Side-chain swaps in a minibinder against CheW

The target is the chemotaxis protein CheW from Planctomycetota, possibly a single domain of it.

Target sequence: MTSNGEGNPSTDSSSSGQEAYCTFRVSELLFGVAVRQVQEVLRSQRTTRVPLAPFSVHGLMNLRGQIVSAIDLRKQLGLDSLTKEQSDAMNVVIRTEDGPTSLMVDEIGDVIAVQSDRFETPPETLQGPPRELIRGAFKLENELLLILDTSCVIKFAA

Starting sequence of the 86-residue minibinder: RIDSPLDENGEPNVYVVAAFIEIMKEMEDFQEIVRNFKSLSEEEAFQKIKSFLKSFFKLNKKYSDKQIEKIAKFMEKLLREELENQ

Folding the sequences together gives this model.
Amino acid sequence: MTSNGEGNPSTDSSSSGQEAYCTFRVSELLFGVAVRQVQEVLRSQRTTRVPLAPFSVHGLMNLRGQIVSAIDLRKQLGLDSLTKEQSDAMNVVIRTEDGPTSLMVDEIGDVIAVQSDRFETPPETLQGPPRELIRGAFKLENELLLILDTSCVIKFAA
Amino acid sequence: RIDSPLDENGEPNVYVVAAFIEIMKEMEDFQEIVRNFKSLSEEEAFQKIKSFLKSFFKLNKKYSDKQIEKIAKFMEKLLREELENQ
């Protein structure tokens, strides 16, 4: 008999009411993905280019025996002025239905906990990224936290 | 997908398979296959590449045995062409 820990406490509605996001910057904008979707964060990684790959796919990287796509989020989000050096990029590796995928970002931010009921649709005045790639936003003290729609990001990079 | 060596029709994508080969050349087990390649028959090389890919793709769990065989056969062809031109 294993742990029959009756760890089924009555789950309250959305538990605590907060959700944690791993944050990162692309250009001057702050983005986030749910921490539970993030497998790991890595510094600059060696990538192998693939001829004729979709515009936003930087290449392939070897993650401990798994070959994963590295998506250049500056290109994917239309936030031009790409640096050409891989050593400047950080990698946010997310879990997907088809295995891990790496999102190349400019800078890693803090993990931020926000109240779930403060989630809003993206402002109509949002400039820069295509709105269909943004699931929603949280208003922080000095800026927006834009929640990335990772399913759409991966779909459009396919 | 760019991280899949098979296209939407289930056929090998030469560009993706070539990229896989370059990545795998950094791995010791694959390097061994490459070092001995010219002494291997087509069938022997295919079987070694297939065995390597089964272990390699086990972590991804994406590919059936039939798909792995198709990829391995295509890799053997590409590697043989590359190495016989040296």

The site on CheW is built mostly from strands and loops. Val50, Pro51, Leu52, Ala53, Val57, Leu60 and Ile67 offer a nonpolar surface, accompanied by polar Thr48, Asn62, Gln66 and Ser69 and charged Arg46 and Asp98. All structures and outcomes here are model predictions, not experimental results.

Each round makes one or more swaps in the binder and compares the variant with the parent sequence, meaning the best design so far. Swaps are carried forward only when the variant ranks better.

Problem: What happens when binder Glu26, in the first helix, is changed to Trp?

Solution: Glu26 to Trp ranks far worse. The glutamate forms a salt bridge with CheW Arg46, whereas the variant cannot be placed reliably on the target. Losing the charge pair is a likely cause, and the bulky ring may add to the cost.

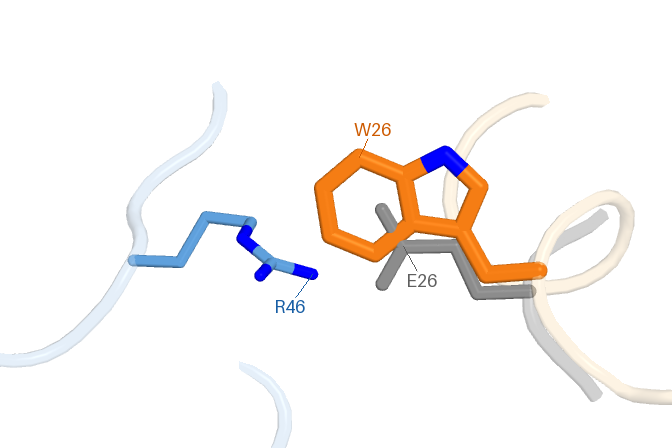
Glu26 to Trp near CheW Arg46, overlaid on the parent's pose, with the old side chain gray, the new one orange and target residues blue. Only one of the repeated predictions is pictured each time, with dashes for its possible hydrogen bonds; the discussion ignores those that don't recur across predictions.

Problem: How does Ile23 to Leu, in the same helix, compare?

Solution: Predicted binding is weaker with Ile23 to Leu. Isoleucine rests against CheW Thr48, Leu60, Asn62 and Ile67. Leucine trades Asn62 for Met61, and binder Asn60 loses its contact with target Gln66. The two side chains are equal in size, so the position of the branch probably matters.

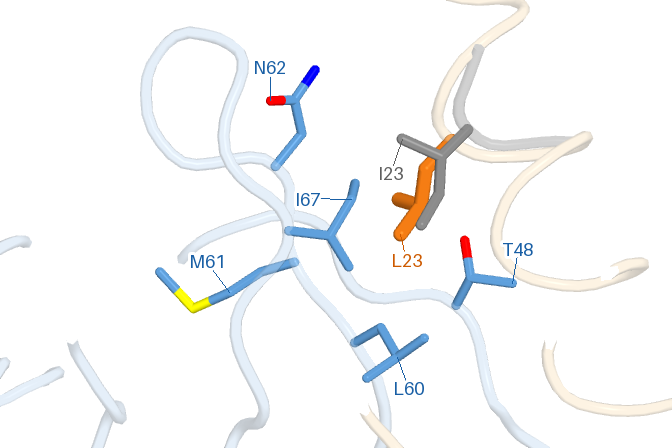
Ile23 to Leu among CheW Thr48, Leu60, Met61, Asn62 and Ile67.

Problem: What does Asp3 to Thr do in the binder's opening loop?

Solution: Asp3 to Thr is inferior by the score. Aspartate only grazes CheW Leu60, Ile67 and Ser69, while threonine settles against Val68 and Ser69, and binder Glu26 adds packing with target Arg46. These added contacts do not explain the decline.

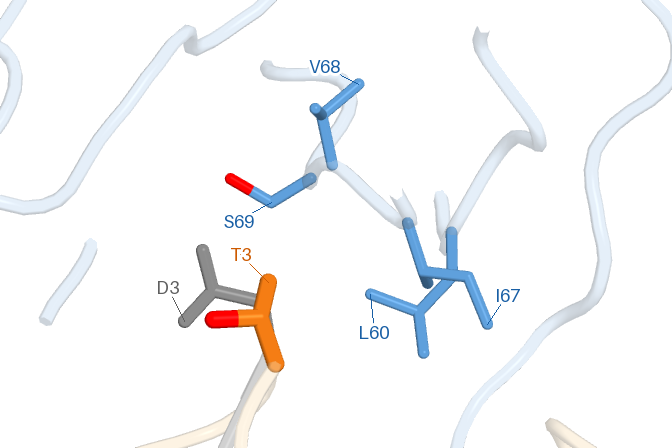
Asp3 to Thr beside CheW Leu60, Ile67, Val68 and Ser69.

Problem: What follows from Phe56 to Leu, in the loop after the binder's third helix?

Solution: Phe56 to Leu is expected to enhance affinity and enters the parent sequence. The ring lies against CheW Gly65 and Ile67, which leucine merely brushes. A smaller nonpolar side chain may let this loop sit more comfortably, though the contacts alone do not account for the gain.

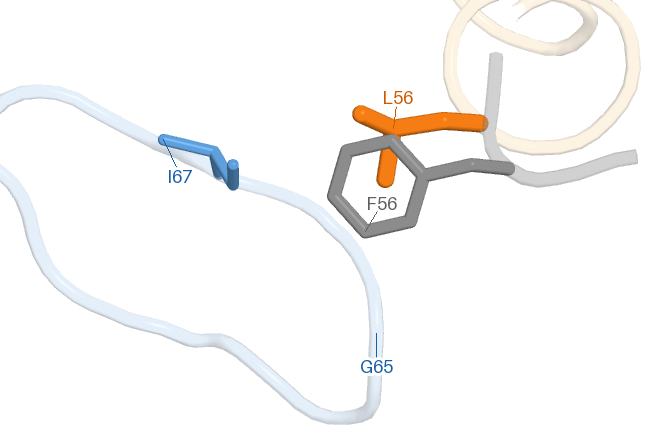
Phe56 to Leu beside CheW Gly65 and Ile67.

Problem: How does Ile23 to Leu fare with Leu56 in the binder?

Solution: Ile23 to Leu again ranks worse. As before, leucine keeps CheW Thr48, Leu60 and Ile67 but exchanges Asn62 for Met61. The repeat suggests a local mismatch in shape, whether binder position 56 holds Phe or Leu.

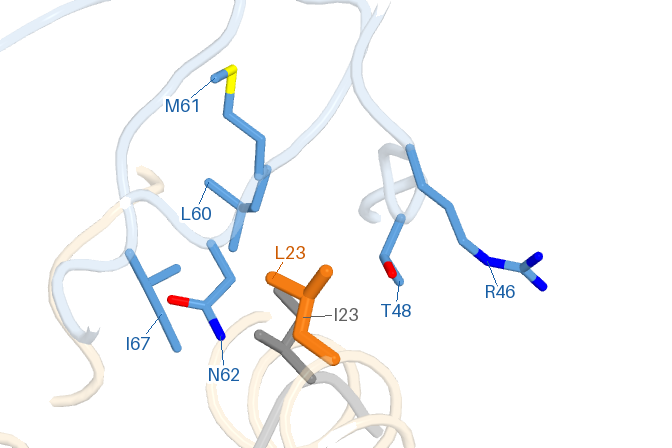
Ile23 to Leu with CheW Arg46, Thr48, Leu60, Met61, Asn62 and Ile67.

Problem: What is the effect of Arg1 to Asp at the binder's amino terminus?

Solution: Computed binding goes down sharply with Arg1 to Asp. Arginine makes a salt bridge with CheW Asp98, and the variant has no dependable bound arrangement. Reversing the charge plausibly turns attraction into repulsion.

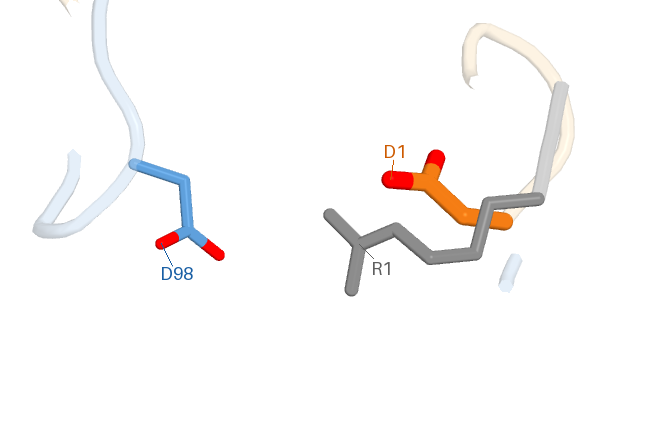
Arg1 to Asp near CheW Asp98, overlaid on the parent's pose.

Problem: Where does Tyr15 to Thr, in the binder's first helix, rank?

Solution: Tyr15 to Thr ranks worse than the parent sequence. Tyrosine covers CheW Pro51 and Leu52, but threonine reaches only Pro51. New contacts from binder Ala19 to target Val50 and binder Ile23 to target Met61 apparently cannot replace a broad ring on this nonpolar loop.

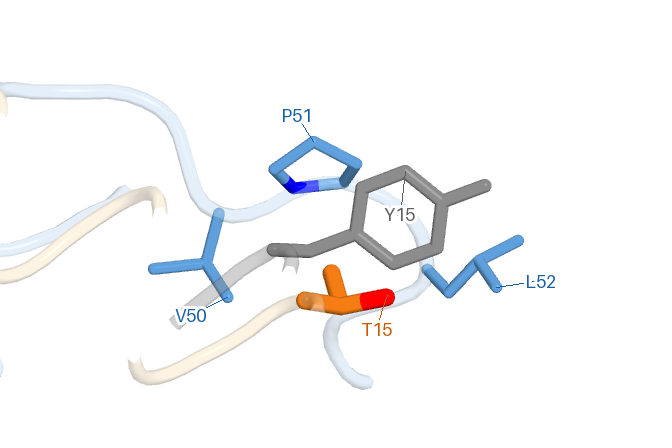
Tyr15 to Thr beside CheW Val50, Pro51 and Leu52.

Problem: What happens when binder position 23 takes an aromatic ring, with Ile23 to Phe?

Solution: Ile23 to Phe is far inferior by the score. Isoleucine fits among CheW Thr48, Leu60, Asn62 and Ile67, while phenylalanine leaves the binder's placement uncertain. The ring is probably too large for the space between the helix and the target.

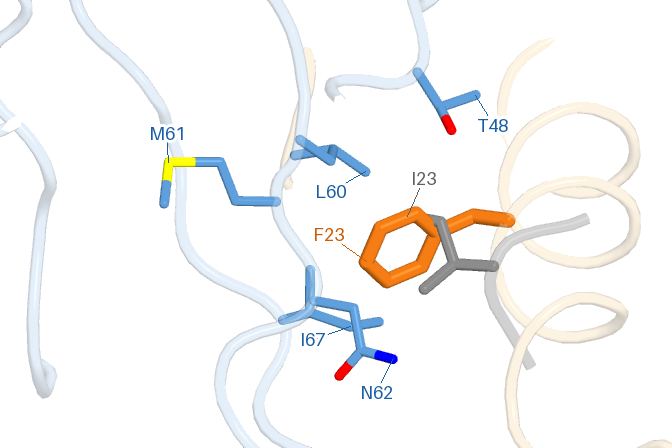
Ile23 to Phe among CheW Thr48, Leu60, Met61, Asn62 and Ile67.

Problem: How does the binder respond to Ala19 to Gln, one helical turn away?

Solution: Predicted binding is much weaker with Ala19 to Gln. Alanine lies just within reach of CheW Thr48, Arg49, Val50 and Leu60, and no trustworthy complex emerges with glutamine. Light contact need not mean spare room: a longer, polar side chain may prop the helix away from the target.

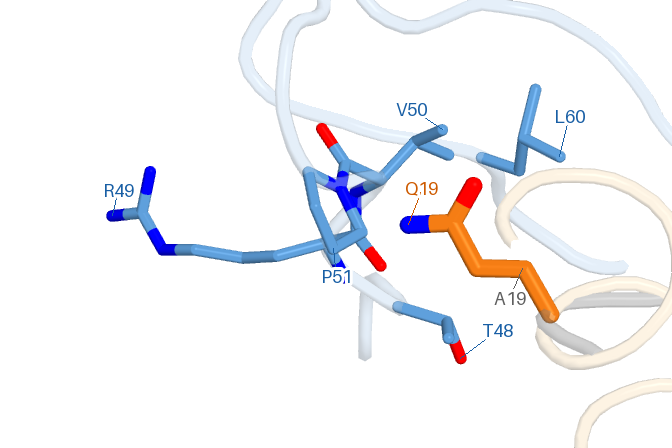
Ala19 to Gln, overlaid on the parent's pose, near CheW Thr48, Arg49, Val50, Pro51 and Leu60.

Problem: What does a positive charge do at binder position 23, with Ile23 to Lys?

Solution: Ile23 to Lys is expected to reduce affinity greatly. Isoleucine's contacts include nonpolar CheW Leu60 and Ile67, and the lysine variant finds no convincing position on the target. Both its length and the cost of burying a charge could be responsible.

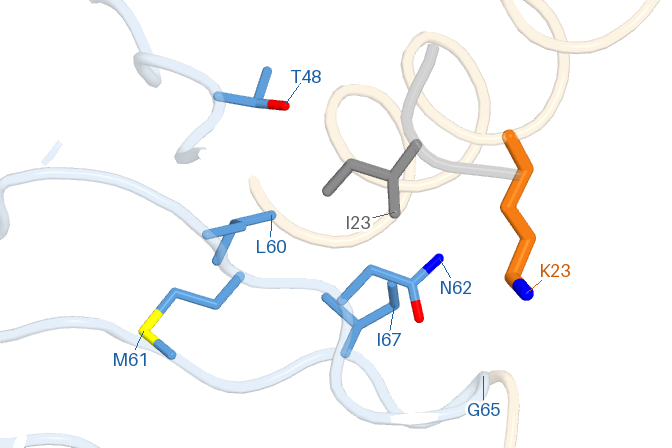
Ile23 to Lys among CheW Thr48, Leu60, Met61, Asn62, Gly65 and Ile67.

Problem: How does Tyr15 to Leu affect the binder?

Solution: Computed binding goes down with Tyr15 to Leu. Like tyrosine, leucine meets CheW Pro51 and Leu52. Nearby, binder Ala19 gains target Val50, while binder Ile23 gains target Met61 and loses Thr48. Together with the threonine result, this suggests that tyrosine's flat ring seats the helix in a way these smaller side chains do not.

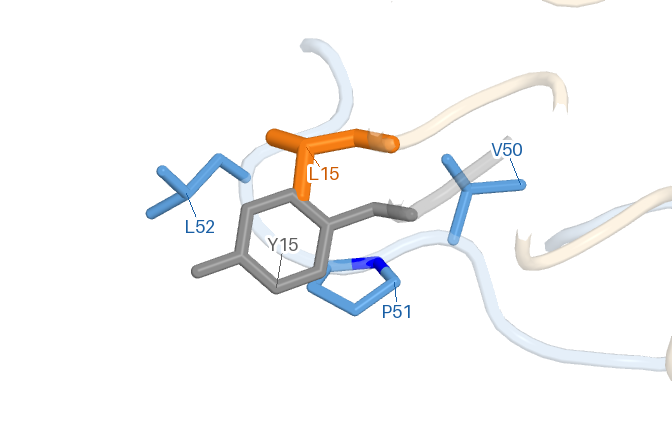
Tyr15 to Leu beside CheW Val50, Pro51 and Leu52.

Problem: What comes of pairing Ile2 to Trp, in the binder's opening loop, with Ser55 to Lys, in its third helix?

Solution: Ile2 to Trp with Ser55 to Lys is superior by the score, and both join the parent sequence. Isoleucine touches CheW Ala53, Val57, Leu60 and Ser69; tryptophan keeps these and extends to Val50, Pro54 and Ala158. Binder Arg1 also reaches target Ala158, and binder Asp3 gains a hydrogen bond to target Ser69. Neither residue at binder position 55 holds a consistent contact in this comparison. Wider nonpolar coverage by the indole ring is a plausible explanation, but neither swap is tested alone, so the credit cannot be assigned.

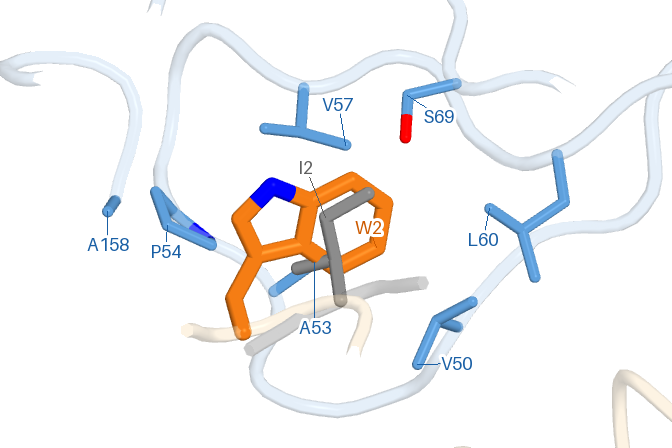
Ile2 to Trp among CheW Val50, Ala53, Pro54, Val57, Leu60, Ser69 and Ala158.

Problem: What happens when the side chain at binder position 23 is shortened, with Ile23 to Val?

Solution: Predicted binding is much stronger with Ile23 to Val, which is carried forward. Valine retains CheW Thr48, Leu60 and Asn62, releases Ile67 and picks up Met61. Binder Glu26 now lies against target Asn62, while binder Arg1 loosens from target Ala158. Valine keeps isoleucine's branch next to the backbone with one carbon fewer, which may let the helix nestle closer. A tight space would also fit the results for leucine, phenylalanine and lysine.

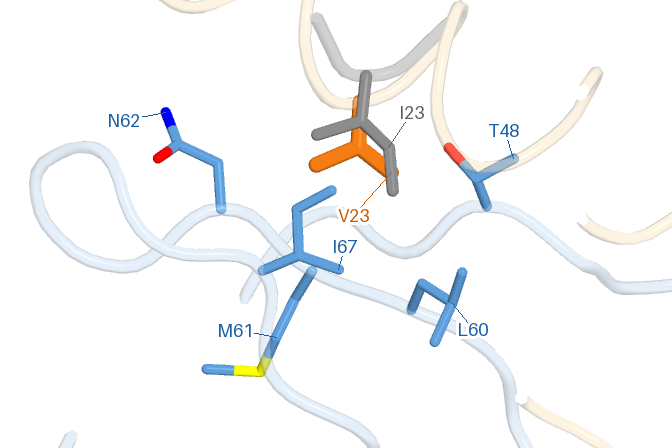
Ile23 to Val among CheW Thr48, Leu60, Met61, Asn62 and Ile67.

Problem: How does Leu56 to Tyr change the binder's standing?

Solution: Leu56 to Tyr ranks worse. Leucine rests on CheW Ile67; tyrosine does too and adds a hydrogen bond to its backbone, while binder Met27 also gains contact with that residue. The extra contacts do not explain the loss, but leucine has now outranked two aromatic residues here, suggesting that a ring is awkward in this loop.

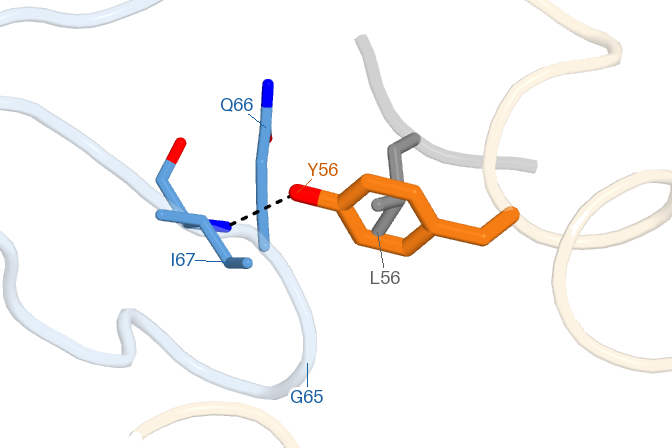
Leu56 to Tyr beside CheW Gly65, Gln66 and Ile67.

Problem: What results from combining Arg1 to Lys and Tyr15 to Lys in the binder?

Solution: Computed binding goes down steeply with Arg1 to Lys plus Tyr15 to Lys. In this parent sequence, Arg1 only skims CheW Ile154 and Ala158, and its replacement skims just Ala158. Binder Lys15 keeps target Pro51 but loses Leu52. Binder Trp2 gains a hydrogen bond to the backbone of target Ala157, while binder Asp3 loses its bond to target Ser69. A cost for removing tyrosine would agree with earlier rounds, though this round cannot separate the two swaps.

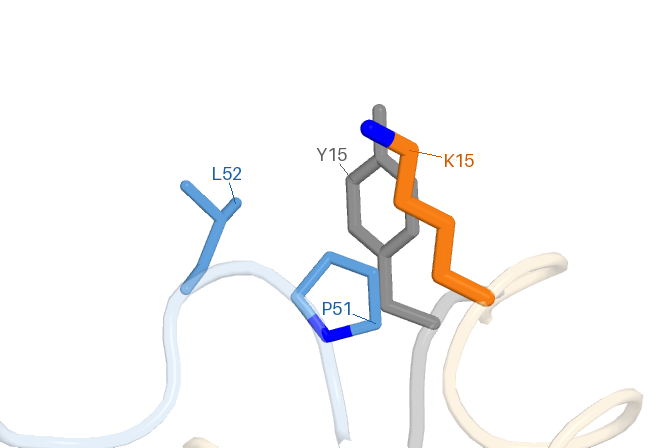
Tyr15 to Lys beside CheW Pro51 and Leu52.

The best design overall carries Ile2 to Trp, Ile23 to Val, Ser55 to Lys and Phe56 to Leu. It ranks far better than the start, and its interface is predicted with confidence.

Its sequence: RWDSPLDENGEPNVYVVAAFIEVMKEMEDFQEIVRNFKSLSEEEAFQKIKSFLKKLFKLNKKYSDKQIEKIAKFMEKLLREELENQ

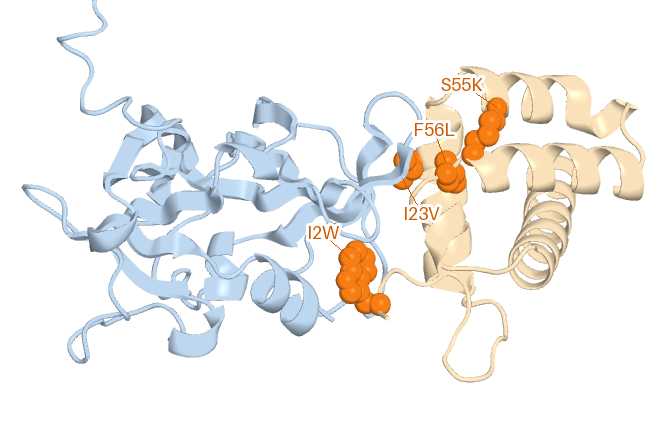
The whole complex, with CheW pale blue, the binder pale orange and side chains that differ from the start as orange spheres.

What does CheW want from a binder? The predictions favor nonpolar side chains sized to each part of the site. Along the binder's first helix, that means Tyr15 over target Pro51 and Leu52, a small Ala19, and a short, branched Val23 against target Thr48, Leu60, Met61 and Asn62. Binder Phe20, never varied, covers target Leu60 and Ile67. Leucine is favored at binder position 56, beside target Ile67. A broad Trp2 spans the patch around target Val57, though it is supported only together with binder Lys55, which makes a backbone hydrogen bond to target Gln66 in the best design.

Among polar residues, the predictions favor keeping binder Asp3 near target Ser69, along with binder Arg1 and Glu26, although their early salt bridges are not among the best design's contacts. They disfavor an acid at binder position 1, loss of the ring at 15, a long side chain at 19, leucine, bulk or charge at 23, tryptophan at 26 and aromatic rings at 56. Added contacts alone are a poor guide to predicted affinity at this site.